Engineer: The target is a bacterial DUF4160 domain-containing protein: MGEQKKVTFKYYFSENYNPVYVNGAYGGVGPHGEIIINFYLERYGIPHSHTHLINDDGSLGPQIEMEPPDYLSNVIRFVETGIILNLENAKRIHAWLGKKIEELEKTIISSNKPDISKGGAEEVEKKNH

The starting minibinder is: SLSREEIIKRFQSFMKQFYEIESQLEEAIESGADGEEIEKLQMEEEQIQEKYSQFIKYLYKNQ

Predicted starting complex, target first:
């Protein structure tokens, strides 16, 4: 190997730098070929009411709403931040992320993975190209 | 500054906390828990998320 070129990267953090937990993304391709990514945290919506039947004597009867399927359909996605990428930068970030995923699978969870990786490709996109 | 071993231990602790709270949420939903119980579990998850965010902030600013 000959002489190696060197580069130094310096990272400066804004006063407002505060990493946030996210579990999903949505976006698309913009009018000039940009890739727009909005990162969100998906959470359950807060039920605003419980509906009960009222017995003939006026007492509270059985609950008839708030079943798990109905509750699951009431989901909020809180959008934390968004980014705009041109195609070339999107390619570089994609490659970088792929490498980090490989590193994580090899060094931390390679053989002991009961079911922790919830935030994954299955939530980002579920479409055919 | 924290050692690499301490950093790994802290990450593992956070991952365990996330696994436990997400399992509780999943079980509560499957059992038909009411909104108050779901909200309580979500608040607990928010506390874990905040502590994790502060740990990540520390790592990147004070590495």
């Amino acid at each position: 190997m000959g002489e190696q070129k060197k580069v130094t990267f310096k990272y400066y953090f804004s006063e407002n730098y505060n990493p946030v937990y996210v579990n999903g993304a949505y976006g698309g391709v913009g009018p000039h070929g940009e890739i727009i990514i909005n990162f969100y945290l998906e959470r359950y919506g807060i039920p605003h009411s419980h509906t009960h039947l009222i017995n003939d004597d006026g007492s509270l009867g059985p609950q008839i709403e708030m079943e798990p399927p109905d509750y699951l359909s009431n989901v909020i996605r809180f959008v934390e931040t968004g980014i705009i990428l041109n195609l070339e930068n999107a390619k570089r970030i994609h490659a970088w992320l792929g490498k980090k995923i490989e590193e994580l699978e090899k060094t931390i969870i390679s053989s002991n993975k009961p079911d922790i990786s919830k935030g994954g490709a299955e939530e980002v996109e579920k479409k055919n190209h | 500054s924290l050692s690499r071993e301490e950093i790994i231990k802290r990450f593992q602790s956070f991952m365990k906390q996330f696994y436990e709270i997400e399992s509780q949420l999943e079980e509560a939903i499957e059992s038909g828990a009411d909104g108050e119980e779901i909200e309580k579990l979500q608040m607990e998850e928010e506390q874990i998320q905040e502590k994790y965010s502060q740990f990540i902030k520390y790592l990147y600013k004070n590495q």

Analyst: Nothing here is measured; every structure and every effect on binding is a model's prediction.

Engineer: In which direction do the binder changes E45R and Y60P shift affinity?

Analyst: Downward; predicted affinity drops, so the starting design remains the parent, the one each step builds on. In its second helix, Glu45 grazes target Arg43 and Tyr60 rests on target Phe13. The variant cannot be placed reliably. Proline removes the ring and may disrupt the helix, while arginine could repel Arg43.

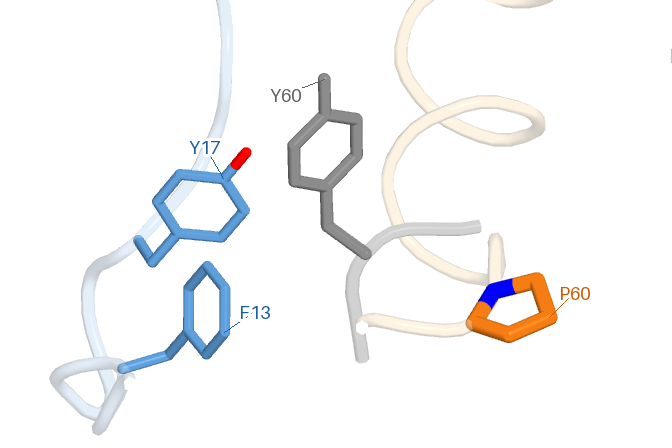
Y60P overlaid on the parent's pose near target Phe13 and Tyr17, with the old side chain gray, the new one orange and target residues blue. Only one of the repeated predictions is pictured each time, with dashes for its possible hydrogen bonds; a bond that most other predictions lack is treated as absent in the text.

Engineer: Is it true that I56H with Y60T would leave binding unaffected?

Analyst: No, modelled binding drops. Binder Ile56 sits against target Pro19, a helical turn from binder Tyr60. More polar replacements plausibly weaken that hydrophobic patch, though their contacts are uncertain.

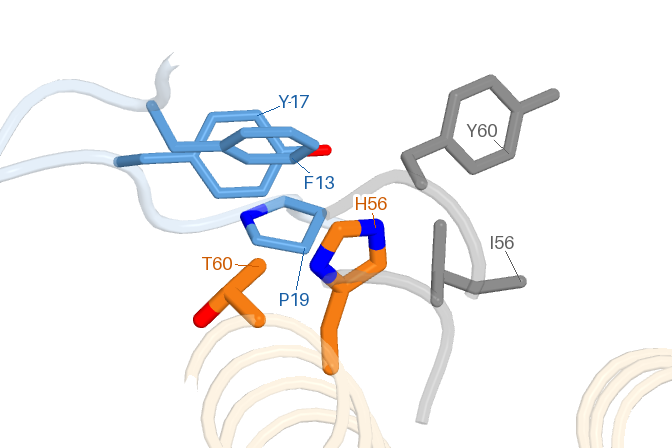
I56H and Y60T beside target Phe13, Tyr17 and Pro19.

Engineer: Is binding lost with E46A and K61Q?

Analyst: No, it's predicted to be about the same, and the parent stays. Alanine removes binder Glu46's salt bridge to target Arg43, and binder position 61 trades target Phe13 for Tyr17. The bridge seems dispensable, unless the changes offset each other.

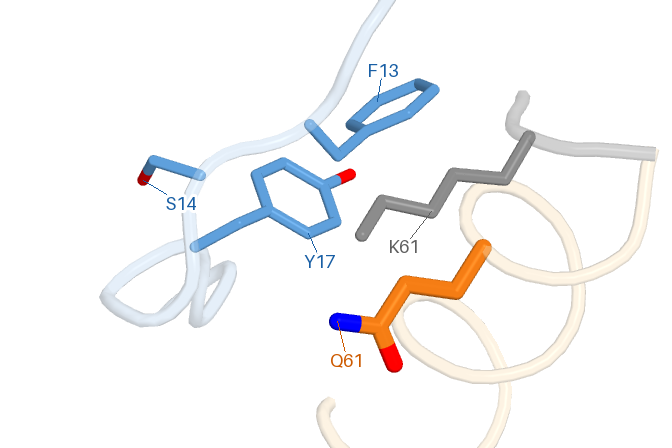
K61Q with target Phe13, Ser14 and Tyr17.

Engineer: Any binding benefit from S53M with K57F?

Analyst: None; the pair is a predicted liability. Binder Ser53 hydrogen-bonds to the backbone of target Pro19, and binder Lys57 lies across target Tyr17 and Pro19. No clear pose emerges, but methionine lacks the hydroxyl for that bond, and both replacements could crowd the loop.

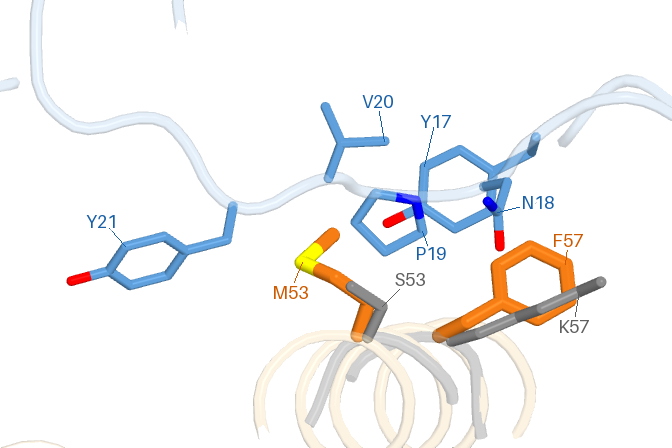
S53M and K57F overlaid on the parent's pose, along target Tyr17 through Tyr21.

Engineer: Is D34S with K57I a gain-of-affinity pair?

Analyst: No, it reduces computed affinity. Asp34, in the binder's loop, only brushes target His50. Branched isoleucine may follow target Tyr17 and Pro19 less well than flexible lysine, although the variant's placement is unsettled.

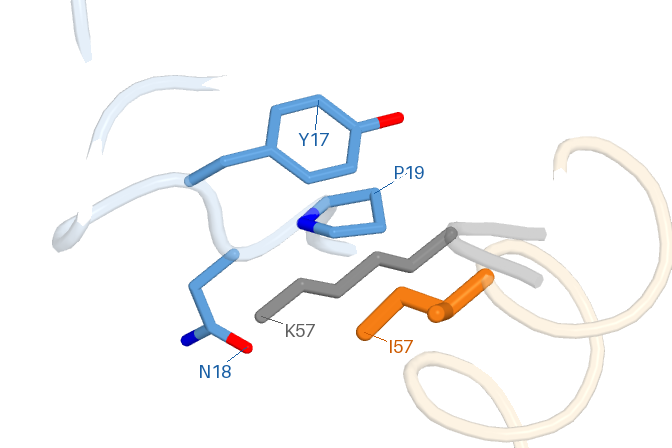
K57I near target Tyr17, Asn18 and Pro19.

Engineer: Would E30V with Q42E be a gain or a loss?

Analyst: A predicted loss, with no dependable pose. Binder Glu30 has no lasting target contact, whereas binder Gln42 hydrogen-bonds to the backbone of target Tyr44. If its amide is the donor, glutamate cannot stand in.

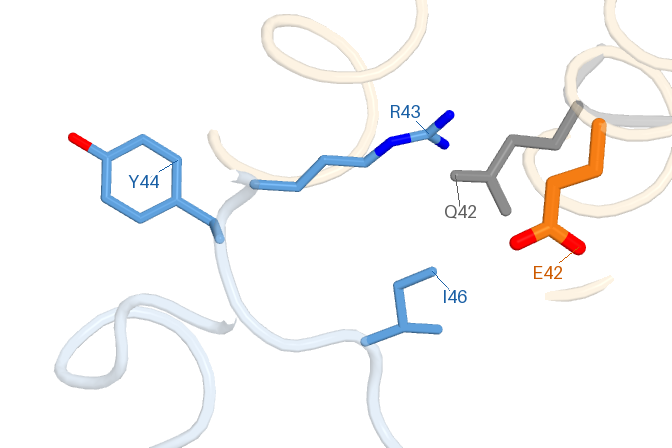
Q42E beside target Arg43, Tyr44 and Ile46.

Engineer: Which way do Y19E and I38W move affinity?

Analyst: Downward, by prediction. Tyr19 in the binder's first helix meets target Ile116, and Ile38 in its second meets target Tyr71. The new contacts are unclear; glutamate may suit a hydrophobic neighbour poorly, and tryptophan may be too large.

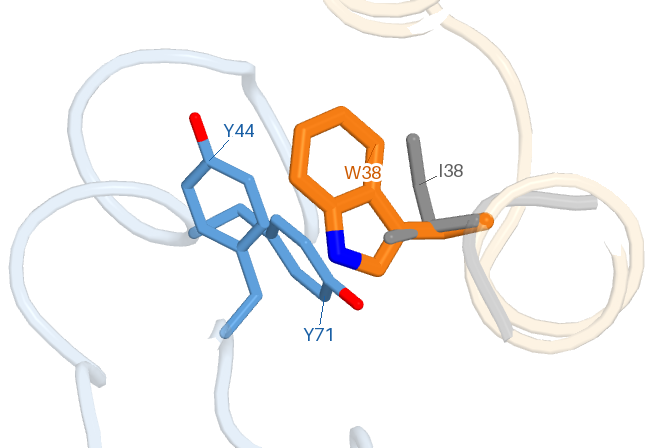
I38W overlaid on the parent's pose near target Tyr44 and Tyr71.

Engineer: Would D34Y and I38Y leave binding unaffected?

Analyst: No, binding is expected to drop. Rings replace a light touch on target His50 and aliphatic packing against target Tyr71. With no trustworthy pose, crowding around the binder's loop is only a guess.

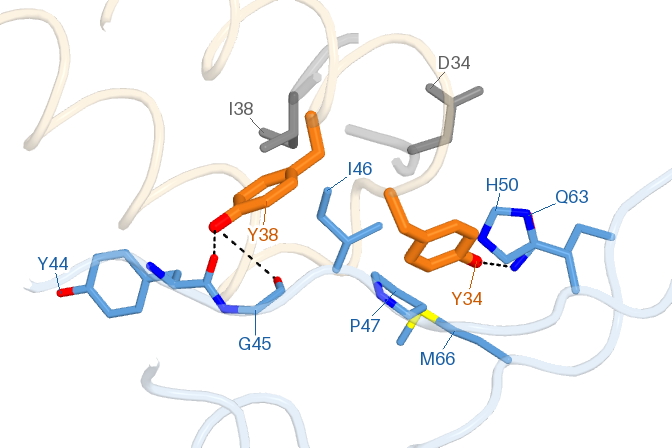
D34Y and I38Y with target Tyr44, Ile46, Pro47, His50 and Gln63.

Engineer: Is binding lost with I56Y and K57M?

Analyst: Yes, modelled binding declines, and the pose becomes uncertain. Both original side chains cover target Pro19. Tyrosine may fit there less snugly, while methionine keeps much of lysine's reach but drops its charge.

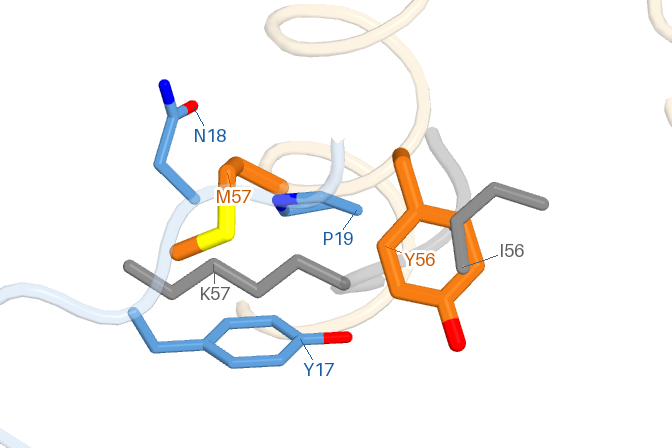
I56Y and K57M beside target Tyr17, Asn18 and Pro19.

Engineer: Any benefit from E22Q with K57V?

Analyst: None; it's a computed liability, without a settled pose. Binder Glu22 skims target Tyr21 and Lys118, so its charge may help. Valine may be too short to span target Tyr17 and Pro19, though no step changes binder Lys57 alone.

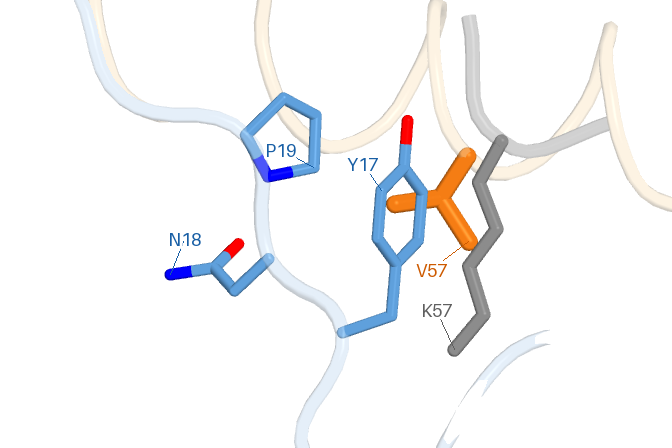
K57V near target Tyr17, Asn18 and Pro19.

Engineer: Do G35S and Y60D improve affinity?

Analyst: No, they reduce predicted affinity. Binder Gly35 lies close to target Pro47, His50 and Tyr71, perhaps leaving little room for a side chain. Aspartate offers target Phe13 a charge in place of a ring. Either could explain the ill-defined pose.

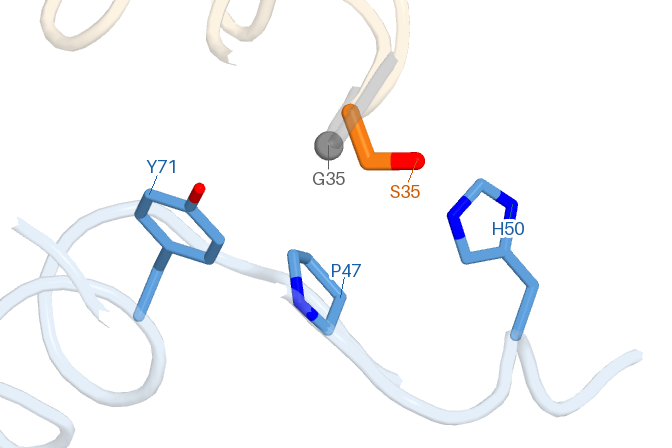
G35S overlaid on the parent's pose near target Pro47, His50 and Tyr71.

Engineer: Would E36T with I38L be a gain or a loss?

Analyst: A large predicted gain, and this becomes the parent. Binder Thr36 lightly touches target His50, where glutamate had no steady partner, and binder Leu38 meets target Ile46 instead of Tyr71.

The pose shifts. Binder Phe11 and Phe14 take over target Tyr21 from binder Phe18 and Gln49, binder Ile8 reaches target Leu104, and the salt bridge to target Arg43 disappears. Leucine's different branching may permit better seating of the first helix, but the two changes cannot be separated.

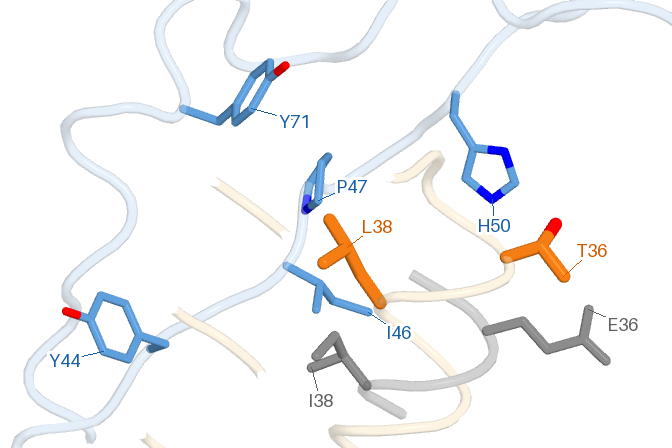
E36T and I38L with target Tyr44, Ile46, Pro47, His50 and Tyr71.

Engineer: In which direction do I48A and S53T shift affinity from this parent?

Analyst: Sharply downward in the prediction, with no reliable placement. Binder Ile48 has no stable target contact but may support the fold. Threonine retains the hydroxyl that binder Ser53 offers the backbone of target Pro19, yet its extra methyl could spoil the geometry.

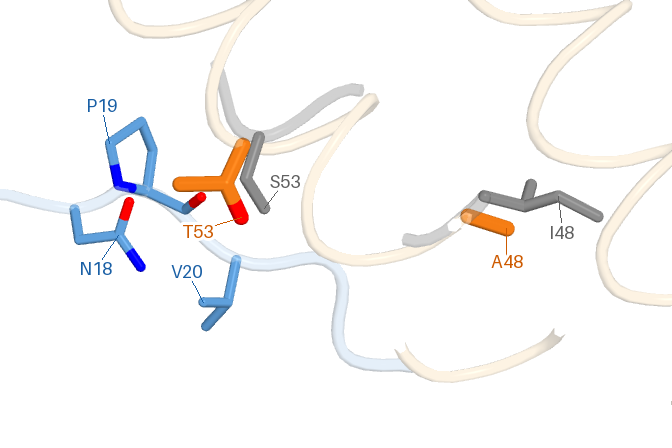
I48A and S53T overlaid on the parent's pose, with target Asn18, Pro19 and Val20.

Engineer: Is it true that Y19K with E46Q would leave binding unaffected?

Analyst: No, computed binding falls steeply. Binder position 19 exchanges a hydrogen bond to target Asn23 for a salt bridge to target Asp115, while position 46 stays disengaged. The pose moves: binder Phe18 and Gln49 return to target Tyr21 as binder Phe11 leaves, and binder Ile8 loses target Leu104 and Thr107. The new bridge apparently cannot repay that packing.

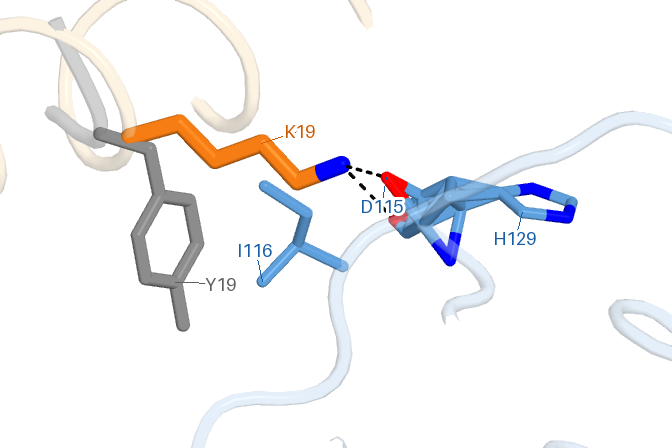
Y19K with the parent overlaid on the new pose, near target Asp115, Ile116 and His129.

Engineer: Is binding lost with M15L and E26K?

Analyst: No, it's predicted to improve, making this the parent. Both first-helix positions keep their partners, target Tyr21 for 15 and target Tyr44 for 26, so the contacts don't explain the gain. Leucine is less flexible than methionine, and lysine can interact favorably with aromatic rings; either might contribute.

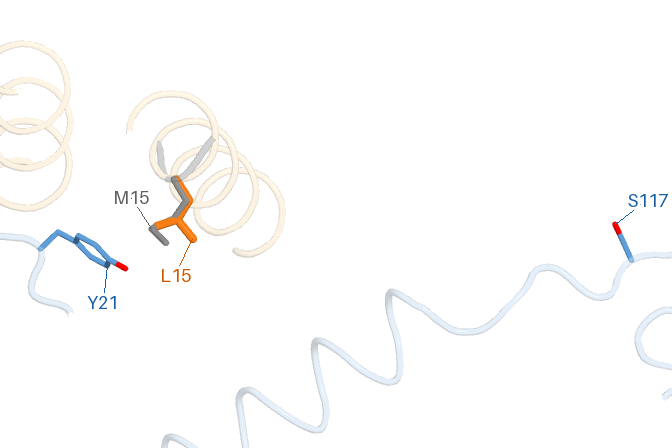
M15L beside target Tyr21 and Ser117.

Engineer: Any binding benefit from F11M with F18T?

Analyst: None; it's a severe predicted liability. In the parent, binder Phe11 rests on target Tyr21 and binder Phe18 on target Leu41, and neither replacement holds a contact. Binder Leu15 also loses target Tyr21, and binder Glu22 loses target Arg43 and Tyr44, despite new packing elsewhere on target Tyr71 and Leu72. One or both rings probably anchor this helix.

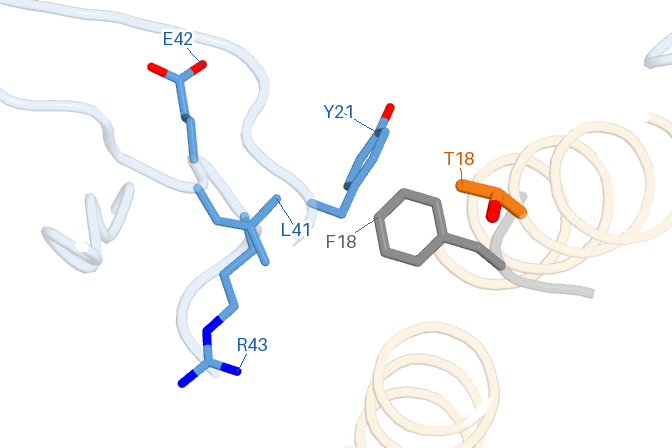
F18T with target Tyr21, Leu41, Glu42 and Arg43.

Engineer: Is F11Y with L25F a gain-of-affinity pair?

Analyst: No, it greatly reduces modelled affinity, and the parent stands. Binder Phe25 settles against target Tyr44 and Ile46, which leucine only grazes, but binder Tyr11 scarcely reaches target Tyr21. The added hydroxyl may be unwelcome, or the bulkier Phe25 may lever the helix away.

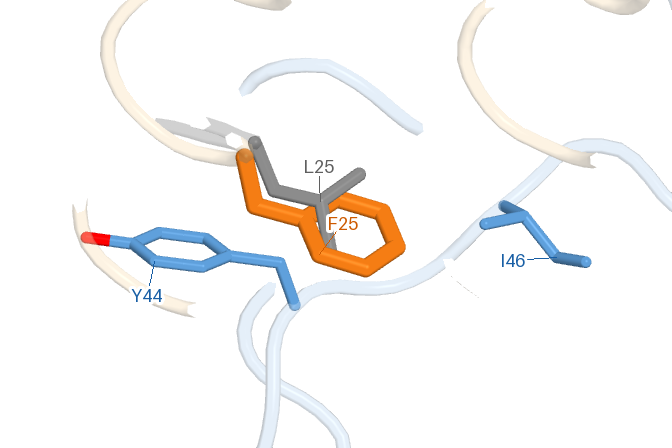
L25F beside target Tyr44 and Ile46.

Engineer: Which design is best overall?

Analyst: The one carrying M15L, E26K, E36T and I38L, with a confidently modelled interface and far better predicted binding than the start: SLSREEIIKRFQSFLKQFYEIESQLKEAIESGADGTELEKLQMEEEQIQEKYSQFIKYLYKNQ

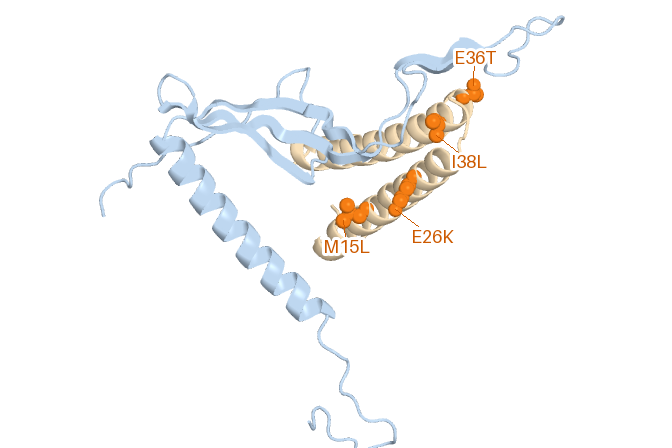
The final complex, with the target pale blue, the binder pale orange and the side chains changed from the start as orange spheres.

Engineer: What does this target want from a binder?

Analyst: The predictions favor a hydrophobic face on the first helix: Phe11, Phe14 and Leu15 around target Tyr21, Phe18 on target Leu41 and Ile8 on target Thr107. Binder Glu22, Lys26 and Ile29 gather around target Tyr44, with Glu22 hydrogen-bonding to its backbone.

Early in the second helix, they favor aliphatic Leu38 against target Ile46 and Pro47, with small Gly35 and Thr36 hydrogen-bonding to target Gln63 and His52, and Glu39 to target His50. Farther along, small polar Ser53, aliphatic Ile56 and long Lys57 hold target Pro19, while aromatic Tyr60 covers target Phe13.

They disfavor replacing the binder's interface rings, putting aromatics at 38, disturbing the group around target Pro19, or trading hydrophobic packing for a salt bridge. Because the changes come in pairs, each single-position preference remains an inference.